The target is a phage antirepressor KilAC domain-containing protein from Escherichia coli. The site spans helices, strands and loops, and mixes hydrophobic side chains with charged ones.

Target sequence: MARRNHSDYVYTLKQAARLVGYHEHEFIDLLIERGILYQVCLTLYPKAKYLQEKLFIIMTDENQVNHSFVTDKGLTYLKGAL

The binder is an antibody Fv, numbered sequentially along each chain.

Starting design: VH: QVQLVQSGAEVKKPGASVKVSCKASGYEIEDEPVNWMRQAPGQGLEWMGWIFLLVGKKTYADKFQGRVTFTLDTSISTAYMELSRLRSDDTAVYYCARFGEDSPDDRGGYWGQGTLVTVSS VL: DVVMTQSPLSLPVTLGQPASISCRSSQSLLKNHLRIQLHWYLQKPGQSPQLLIYLVSNLHSGVPDRFSGSGSGTDFTLKISRVEAEDVGVYYCMQDTRSPYTFGQGTKLEIK

The predicted pose of the binder on its target:
Amino acid sequence: MARRNHSDYVYTLKQAARLVGYHEHEFIDLLIERGILYQVCLTLYPKAKYLQEKLFIIMTDENQVNHSFVTDKGLTYLKGAL
Amino acid sequence: QVQLVQSGAEVKKPGASVKVSCKASGYEIEDEPVNWMRQAPGQGLEWMGWIFLLVGKKTYADKFQGRVTFTLDTSISTAYMELSRLRSDDTAVYYCARFGEDSPDDRGGYWGQGTLVTVSS
Amino acid sequence: DVVMTQSPLSLPVTLGQPASISCRSSQSLLKNHLRIQLHWYLQKPGQSPQLLIYLVSNLHSGVPDRFSGSGSGTDFTLKISRVEAEDVGVYYCMQDTRSPYTFGQGTKLEIK
């Protein structure tokens, strides 16, 4: 679980999928189909408006690889939208 | 409507540089990768790399590393590709593109009209 | 680099007949929980390439349903159920899963 502190909970796509009620592949496919996520090379990115609304955030690991995470706000949105 | 409009044809001598522009309308150009491709006369398509300003990344295909530079000017919604130390085998039509998938609110696969760059003595 | 190999490179077809174009990647385009990023483009004479099919099998908006795509792993196919005059041009497969992104050599479709 990609926890930070209690005020800044973020979830991996796998964790978010489980919490919304999907297998990871189904969740990713659905988010791409709905235009919420898209794939650039080997990385899944949220469309810019979902970053701007703070439904997702991007974190960079030690190898300079970006990863997309769902926020608490994002999780609530996805539970209602999916 | 998403549209990518490129600068006009150029004729250059070997050793010079060329800077091709790609103006976007219908979306914020920094929000998605801008891909650059080229196509030599009678040949196939070759990817040169992309710039994705939202996440602060650029990628150059190894073949062009050290000779090509991608930049964006967001104030005029324009991407640039600059290729230096031109050779005759750099003669090609250069394209910018926004890749991507279709979704209910958007379409993928927008390409500029192409810019012919001719390199000759 | 992932080499994309198309077959055939020249495809003369009688109007109204089916056509099939093969695309093979030198490496599997499967990667964990990610979509296979294999796409098909048509470049009509004098034009920029236009997207036909994205993510193996999805028709781009406005593309007639006589076009279809299939495949997985390393082997991919574009099919046209009934070729029309407007289908003339060069067809390219392209992968953008692995850097550098690579195109097939192109298949020139012509009416006999």
């Amino acid at each position: 679980m990609a926890r930070r502190n209690h005020s800044d909970y973020v979830y991996t796509l796998k964790q978010a999928a489980r919490l919304v009620g999907y297998h990871e592949h189904e969740f990713i496919d659905l988010l791409i189909e709905r235009g919420i996520l898209y794939q650039v090379c080997l990385t899944l990115y949220p469309k810019a408006k979902y970053l701007q609304e703070k439904l997702f955030i991007i974190m960079t690991d030690e190898n300079q690889v970006n990863h997309s995470f769902v926020t608490d706000k994002g999780l609530t949105y996805l539970k209602g939208a999916l | 409507q998403v549209q990518l409009v490129q600068s006009g044809a150029e004729v250059k001598k070997p050793g010079a540089s060329v800077k091709v522009s790609c103006k976007a309308s219908g979306y914020e150009i920094e929000d998605e990768p801008v891909n650059w491709m080229r196509q030599a006369p009678g040949q196939g398509l070759e990817w040169m790399g992309w710039i994705f300003l939202l996440v602060g990344k650029k990628t150059y295909a190894d073949k062009f590393q050290g000779r090509v530079t991608f930049t964006l000017d967001t104030s005029i919604s324009t991407a640039y590709m600059e290729l230096s130390r031109l050779r005759s085998d750099d003669t090609a039509v250069y394209y910018c593109a926004r890749f991507g998938e279709d979704s209910p609110d958007d379409r993928g696969g927008y390409w500029g009209q192409g810019t012919l760059v001719t390199v000759s003595s | 680099d992932v080499v994309m190999t198309q077959s055939p490179l020249s495809l003369p077809v009688t109007l109204g007949q089916p056509a099939s174009i093969s695309c093979r990647s030198s490496q599997s385009l499967l990667k964990n929980h990610l979509r296979i990023q294999l796409h098909w483009y048509l470049q009509k004479p004098g034009q920029s390439p236009q997207l036909l099919i994205y993510l193996v099998s999805n028709l781009h908006s406005g593309v007639p349903d006589r076009f279809s795509g299939s495949g997985s792993g390393t082997d991919f196919t574009l099919k046209i159920s009934r070729v029309e005059a407007e289908d003339v041009g060069v067809y390219y497969c392209m992968q953008d899963t692995r850097s550098p992104y690579t195109f097939g050599q192109g298949t020139k479709l012509e009416i006999k």

All structures and changes in binding described here come from computation, and none is a laboratory measurement. Each step mutates the template, meaning the best design so far, and is compared with it.

## Step 1: Heavy-chain 57

Q: What happens with arginine in place of heavy-chain Lys57?

A: Predicted affinity decreases, so lysine stays. Both residues hydrogen-bond from CDR-H2 to the backbone of target Gln64, and the contacts do not explain the difference.

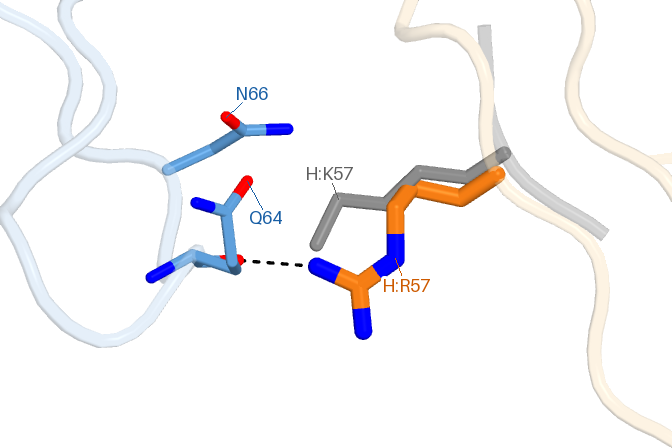
Arginine (orange) in place of heavy-chain Lys57 (gray), with target Gln64 and Asn66 in blue. Only one of the repeated predictions is pictured each time, with dashes for its possible hydrogen bonds; a bond that most other predictions lack is treated as absent in the text.

## Step 2: Light-chain 33

Q: What about glycine in place of light-chain His33, in CDR-L1?

A: Predicted affinity is about the same, and the template stands. Histidine hydrogen-bonds to target Glu24 and rests against Glu24 and His25, whereas glycine only grazes target Ile28. Those histidine contacts apparently contribute little overall.

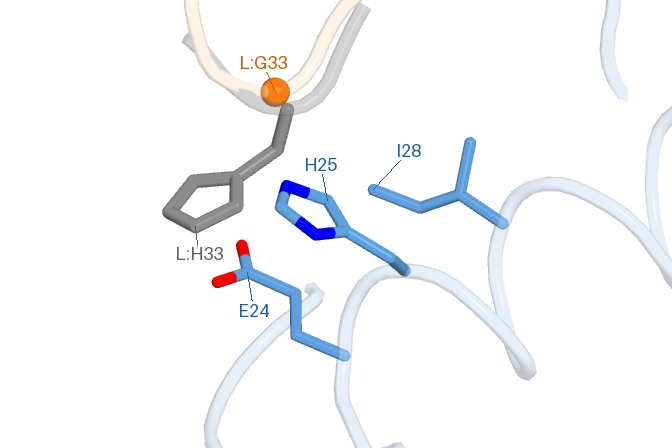
Glycine in place of light-chain His33, with target Glu24, His25 and Ile28.

## Step 3: Light-chain 31

Q: In the same loop, how does tyrosine in place of light-chain Lys31 fare?

A: It brings a predicted gain and enters the template. Lysine scarcely reaches target Leu42, while tyrosine lies against it. An aromatic ring probably covers this hydrophobic side chain better than a flexible, charged residue does.

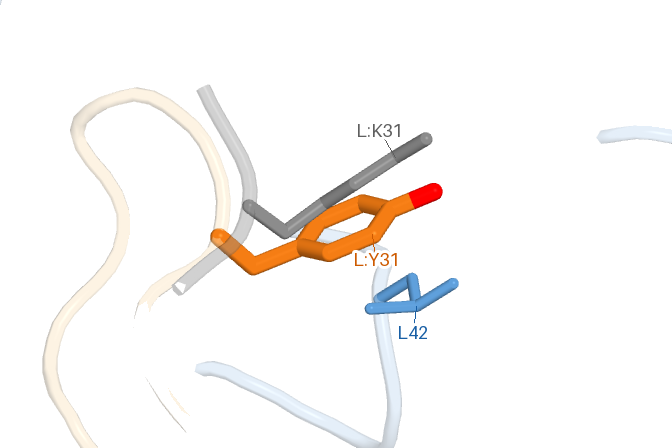
Tyrosine in place of light-chain Lys31, with target Leu42.

## Step 4: Light-chain 33

Q: And tyrosine in place of light-chain His33?

A: The prediction hardly moves, so histidine remains. Tyrosine keeps the packing against target Glu24 and His25 and adds Ile28, a reminder that an extra contact need not improve a design.

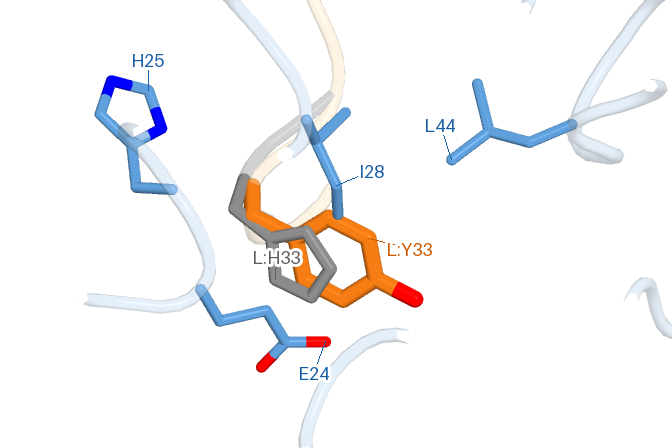
Tyrosine in place of light-chain His33, with target Glu24, His25, Ile28 and Leu44.

## Step 5: Light-chain 97

Q: What does serine in place of light-chain Thr97 do in CDR-L3?

A: It leaves predicted affinity essentially unchanged and is not adopted. Both residues brush target Cys41 and Leu42, and serine also skims Gln39. Threonine's extra methyl group seems to matter little.

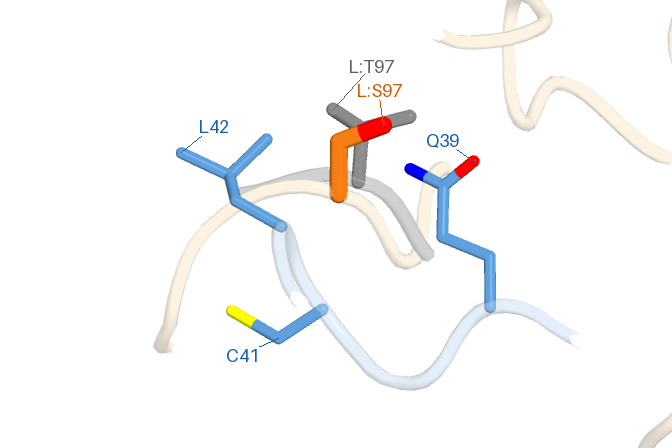
Serine in place of light-chain Thr97, with target Gln39, Cys41 and Leu42.

## Step 6: Heavy-chain 31 and light-chain 33

Q: What follows from glutamate in place of heavy-chain Asp31, together with arginine in place of light-chain His33?

A: A predicted loss, and neither is kept. In CDR-H1, glutamate retains the contact with target Ala48 and adds a hydrogen bond to target Gln52. Arginine adds a salt bridge to target Glu24 and trades packing against target His25 for a backbone hydrogen bond. These contacts do not account for the loss, and neither mutation can be singled out.

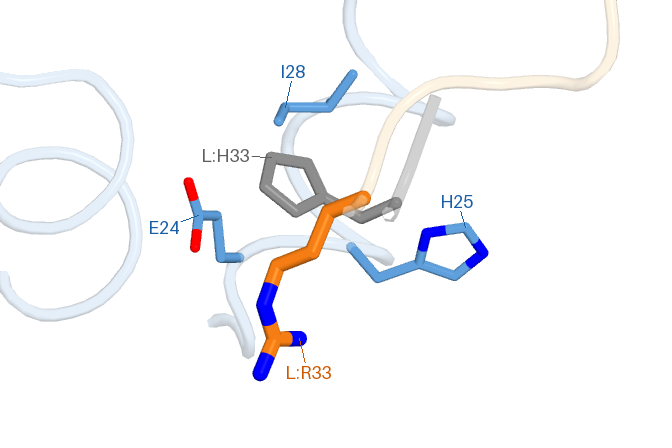
Arginine in place of light-chain His33, with target Glu24, His25 and Ile28.

## Step 7: Light-chain 37

Q: How does the design respond to tryptophan in place of light-chain Gln37?

A: Predicted affinity decreases sharply, and glutamine stays. This CDR-L1 glutamine lies against target Gln39 and hydrogen-bonds to it. With tryptophan, the binder cannot be placed reliably, perhaps because the ring is too bulky for the space.

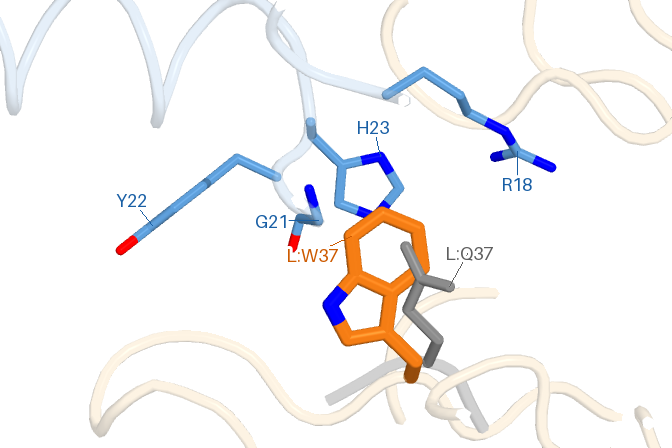
Tryptophan in place of light-chain Gln37, with the old binder overlaid on the new pose and target Arg18, Gly21, Tyr22 and His23 drawn.

## Step 8: Light-chain 96

Q: What comes of glutamate in place of light-chain Asp96?

A: The result is a predicted loss, so aspartate remains. From CDR-L3, aspartate grazes target Cys41, and the longer glutamate also brushes Gln39. Such faint contacts leave the cause unclear.

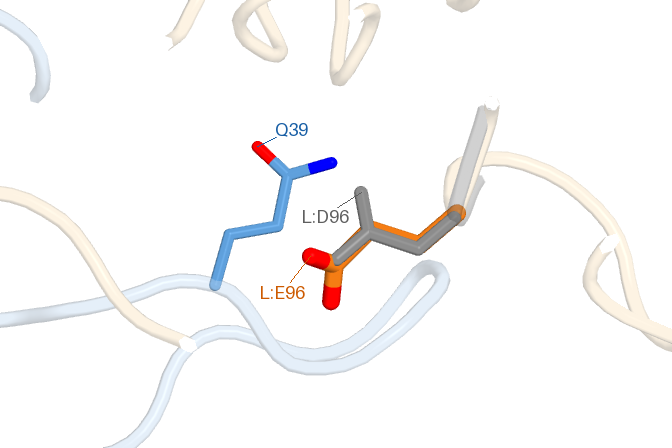
Glutamate in place of light-chain Asp96, with target Gln39.

## Step 9: Heavy-chain 32

Q: What about tyrosine in place of heavy-chain Glu32, in CDR-H1?

A: Predicted affinity increases, and tyrosine joins the template. A salt bridge to target Lys47 gives way to packing against target Tyr38 and Lys47. Elsewhere, packing is lost between heavy-chain Glu101 and target Ile32, and between light-chain Arg35 and target Asp29. The ring's fit against an aromatic neighbor and lysine's hydrocarbon stem plausibly outweighs all this.

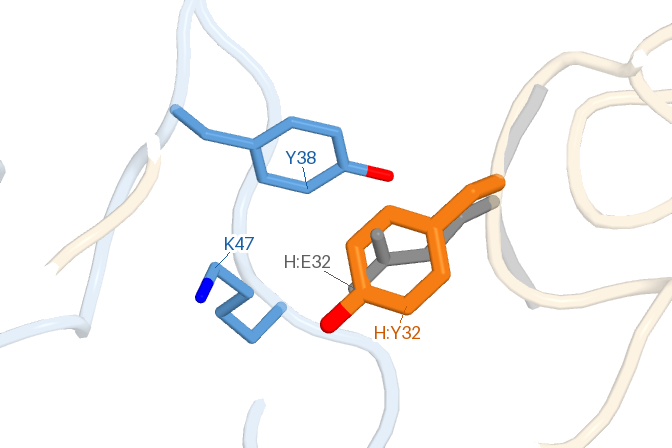
Tyrosine in place of heavy-chain Glu32, with target Tyr38 and Lys47.

## Step 10: Heavy-chain 50

Q: How does lysine in place of heavy-chain Trp50 fare?

A: It causes a large predicted loss and is dropped. Tryptophan in CDR-H2 sits against target Val40, while the lysine variant has no dependable binding arrangement. Exchanging a broad ring for a charge may disrupt both that contact and the support of nearby loops.

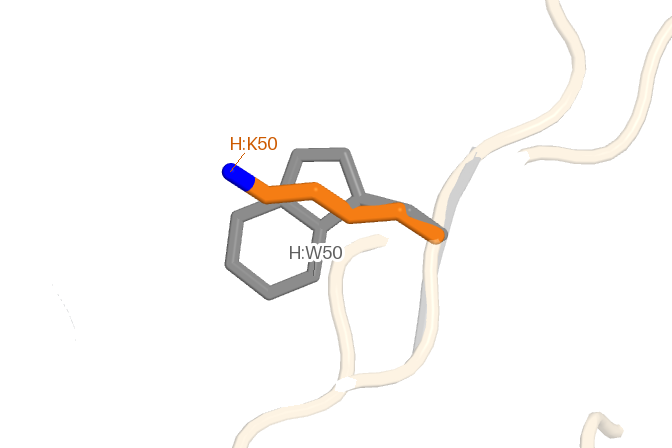
Lysine in place of heavy-chain Trp50, with the old binder overlaid on the new pose and no target residue near enough to draw.

## Step 11: Light-chain 35

Q: What does histidine in place of light-chain Arg35 do in CDR-L1?

A: Predicted affinity decreases steeply, so arginine stays. Packing against target Ile32 and a backbone hydrogen bond to target Gln39 survive, but the salt bridge to target Asp29 becomes a hydrogen bond. Histidine is shorter and mostly neutral, suggesting that charge and reach matter here.

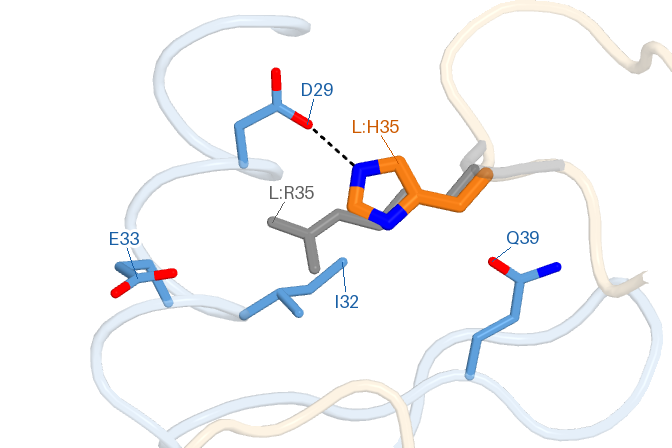
Histidine in place of light-chain Arg35, with target Asp29, Ile32, Glu33 and Gln39.

## Step 12: Heavy-chain 32

Q: And asparagine in place of heavy-chain Tyr32?

A: This is a predicted loss, and tyrosine is retained. Asparagine only skims target Tyr38 and gives up Lys47, supporting the idea that the ring's broad surface is what helps.

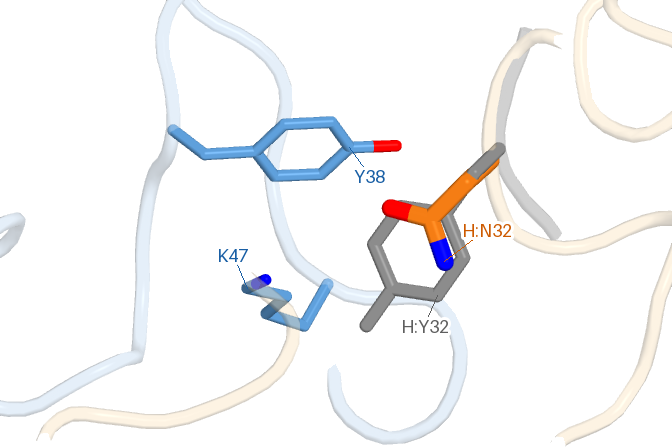
Asparagine in place of heavy-chain Tyr32, with target Tyr38 and Lys47.

## Step 13: Light-chain 37 and 96

Q: What happens with threonine in place of light-chain Gln37 and leucine in place of light-chain Asp96?

A: A large predicted loss follows, and the template stands. The shorter threonine hardly reaches target Gln39, where glutamine fitted closely. Leucine, like aspartate, just brushes target Cys41. Either mutation, or both, could be responsible.

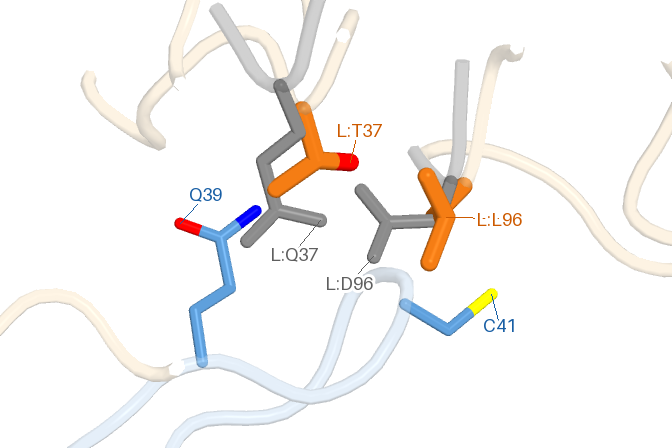
Threonine and leucine in place of light-chain Gln37 and Asp96, with target Gln39 and Cys41.

## Step 14: Heavy-chain 102 and light-chain 98

Q: What happens with serine in place of heavy-chain Asp102 and leucine in place of light-chain Arg98?

A: The pair yields a predicted gain, and both are carried forward. In CDR-H3, aspartate's packing against target Lys47 gives way to slight contacts with target Ile32, Leu37 and Tyr38. In CDR-L3, leucine settles against target Leu42, which arginine only grazed. That hydrophobic match may help, though the credit cannot be divided.

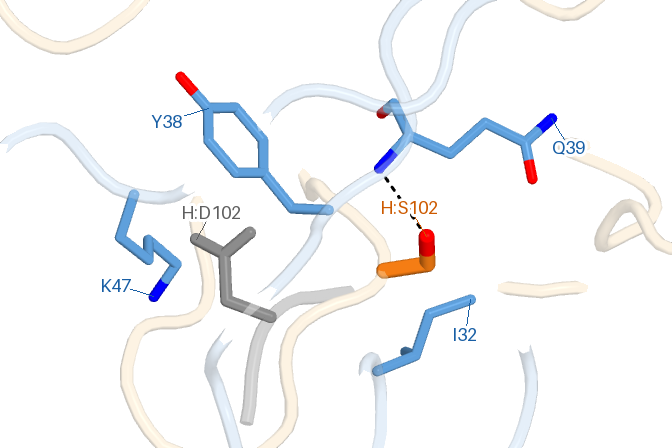
Serine in place of heavy-chain Asp102, with target Ile32, Tyr38, Gln39 and Lys47.

## Step 15: Light-chain 31 and 101

Q: What about lysine in place of light-chain Tyr31, with arginine in place of light-chain Tyr101?

A: Predicted affinity decreases greatly, so both tyrosines stay. The new residues still meet target Leu42 and Cys41, respectively. Light-chain Gln37 gains a hydrogen bond to the target Cys41 backbone, while light-chain His33 loses target Glu24 and Ile28. Two positive charges probably suit this nonpolar patch poorly, but their separate shares are unknown.

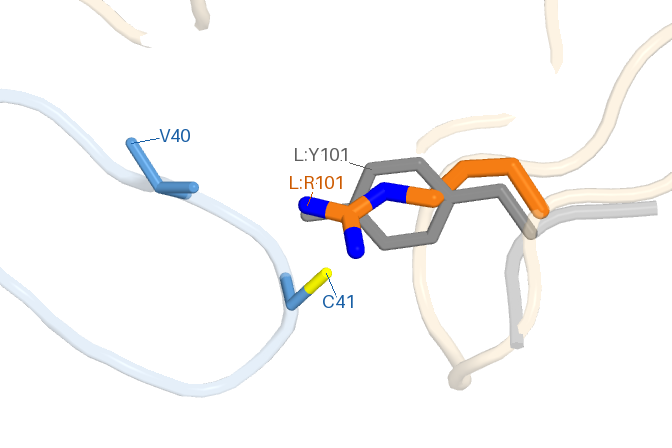
Arginine in place of light-chain Tyr101, with target Val40 and Cys41.

## Step 16: Heavy-chain 101 and light-chain 35

Q: How does tyrosine in place of heavy-chain Glu101 fare alongside threonine in place of light-chain Arg35?

A: Together they give a predicted loss and are discarded. Tyrosine lacks glutamate's faint contacts with target Tyr38 and Gln39. Threonine keeps the backbone hydrogen bond to target Gln39 but loses Asp29 and Ile32. Other contacts vanish too, including the salt bridge from heavy-chain Asp106 to target Lys47. The result fits a role for arginine without isolating it.

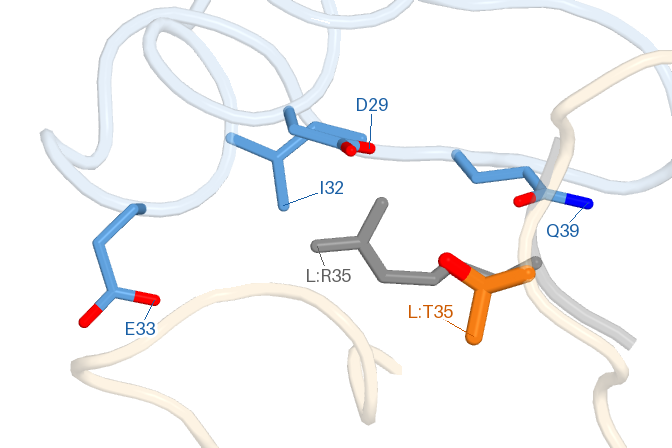
Threonine in place of light-chain Arg35, with target Asp29, Ile32, Glu33 and Gln39.

## Step 17: Light-chain 32

Q: What comes of glutamate in place of light-chain Asn32?

A: Predicted affinity holds roughly level, and asparagine remains. Neither residue makes a lasting target contact from this CDR-L1 position, which may be why the added charge is tolerated.

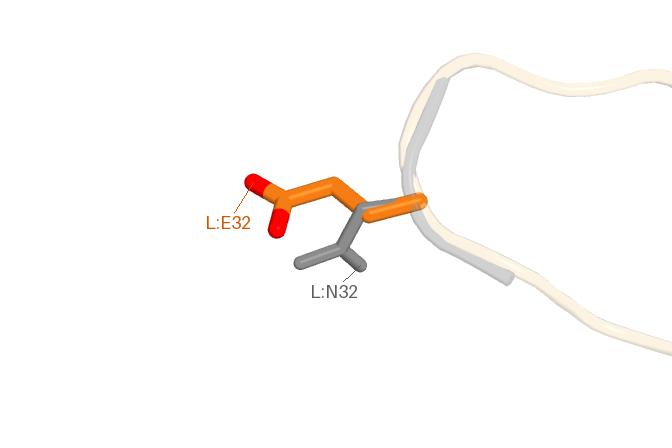
Glutamate in place of light-chain Asn32, with no target residue near enough to draw.

## Step 18: Heavy-chain 55

Q: What does leucine in place of heavy-chain Val55 do in CDR-H2?

A: It produces a large predicted loss, so valine stays. Leucine keeps the contact with target Tyr45 and adds Ile58, but neighboring heavy-chain Leu54 loses its packing against target Ala48. The longer side chain may push the loop out of position.

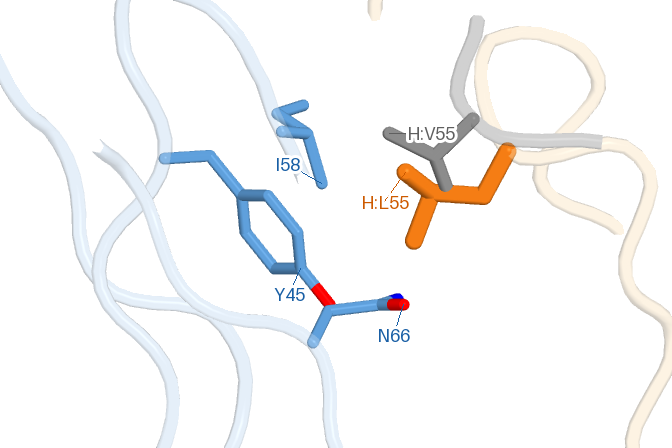
Leucine in place of heavy-chain Val55, with target Tyr45, Ile58 and Asn66.

## The resulting design

The best design is the template from step 14, with a large predicted gain over the start. Its new residues are heavy-chain Tyr32 and Ser102 and light-chain Tyr31 and Leu98.

Final design: VH: QVQLVQSGAEVKKPGASVKVSCKASGYEIEDYPVNWMRQAPGQGLEWMGWIFLLVGKKTYADKFQGRVTFTLDTSISTAYMELSRLRSDDTAVYYCARFGESSPDDRGGYWGQGTLVTVSS VL: DVVMTQSPLSLPVTLGQPASISCRSSQSLLYNHLRIQLHWYLQKPGQSPQLLIYLVSNLHSGVPDRFSGSGSGTDFTLKISRVEAEDVGVYYCMQDTLSPYTFGQGTKLEIK

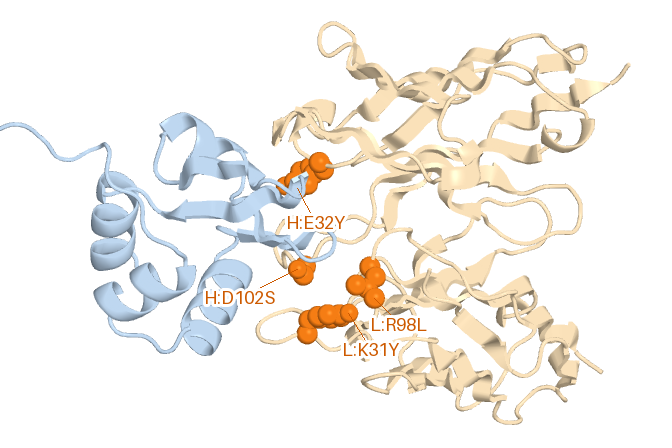
The whole final complex, with the target pale blue, the binder pale orange and side chains that differ from the start as orange spheres.

## What the target wants

The predictions favor aromatic or hydrophobic side chains around target Cys41 and Leu42, supplied by light-chain Tyr31, Leu34, Leu98 and Tyr101. They also favor a ring at heavy-chain 32, against target Tyr38 and Lys47. Heavy-chain Phe52, Leu54 and a compact Val55 cover target Tyr45, Ala48 and Leu51.

Among polar residues, the preferred choices are light-chain Arg35 opposite target Asp29, light-chain Gln37 against target Gln39, and heavy-chain Lys57 at the target Gln64 backbone. Heavy-chain Asp106 supplies a salt bridge to target Lys47. Light-chain 32, 33 and 97 tolerate the single mutations tried, without benefit.

The predictions argue against adding positive charges at the nonpolar patch, enlarging heavy-chain 55 or light-chain 37, and replacing light-chain Arg35. They also favor keeping heavy-chain Trp50 and light-chain Asp96, although neither is a main contact in the final complex.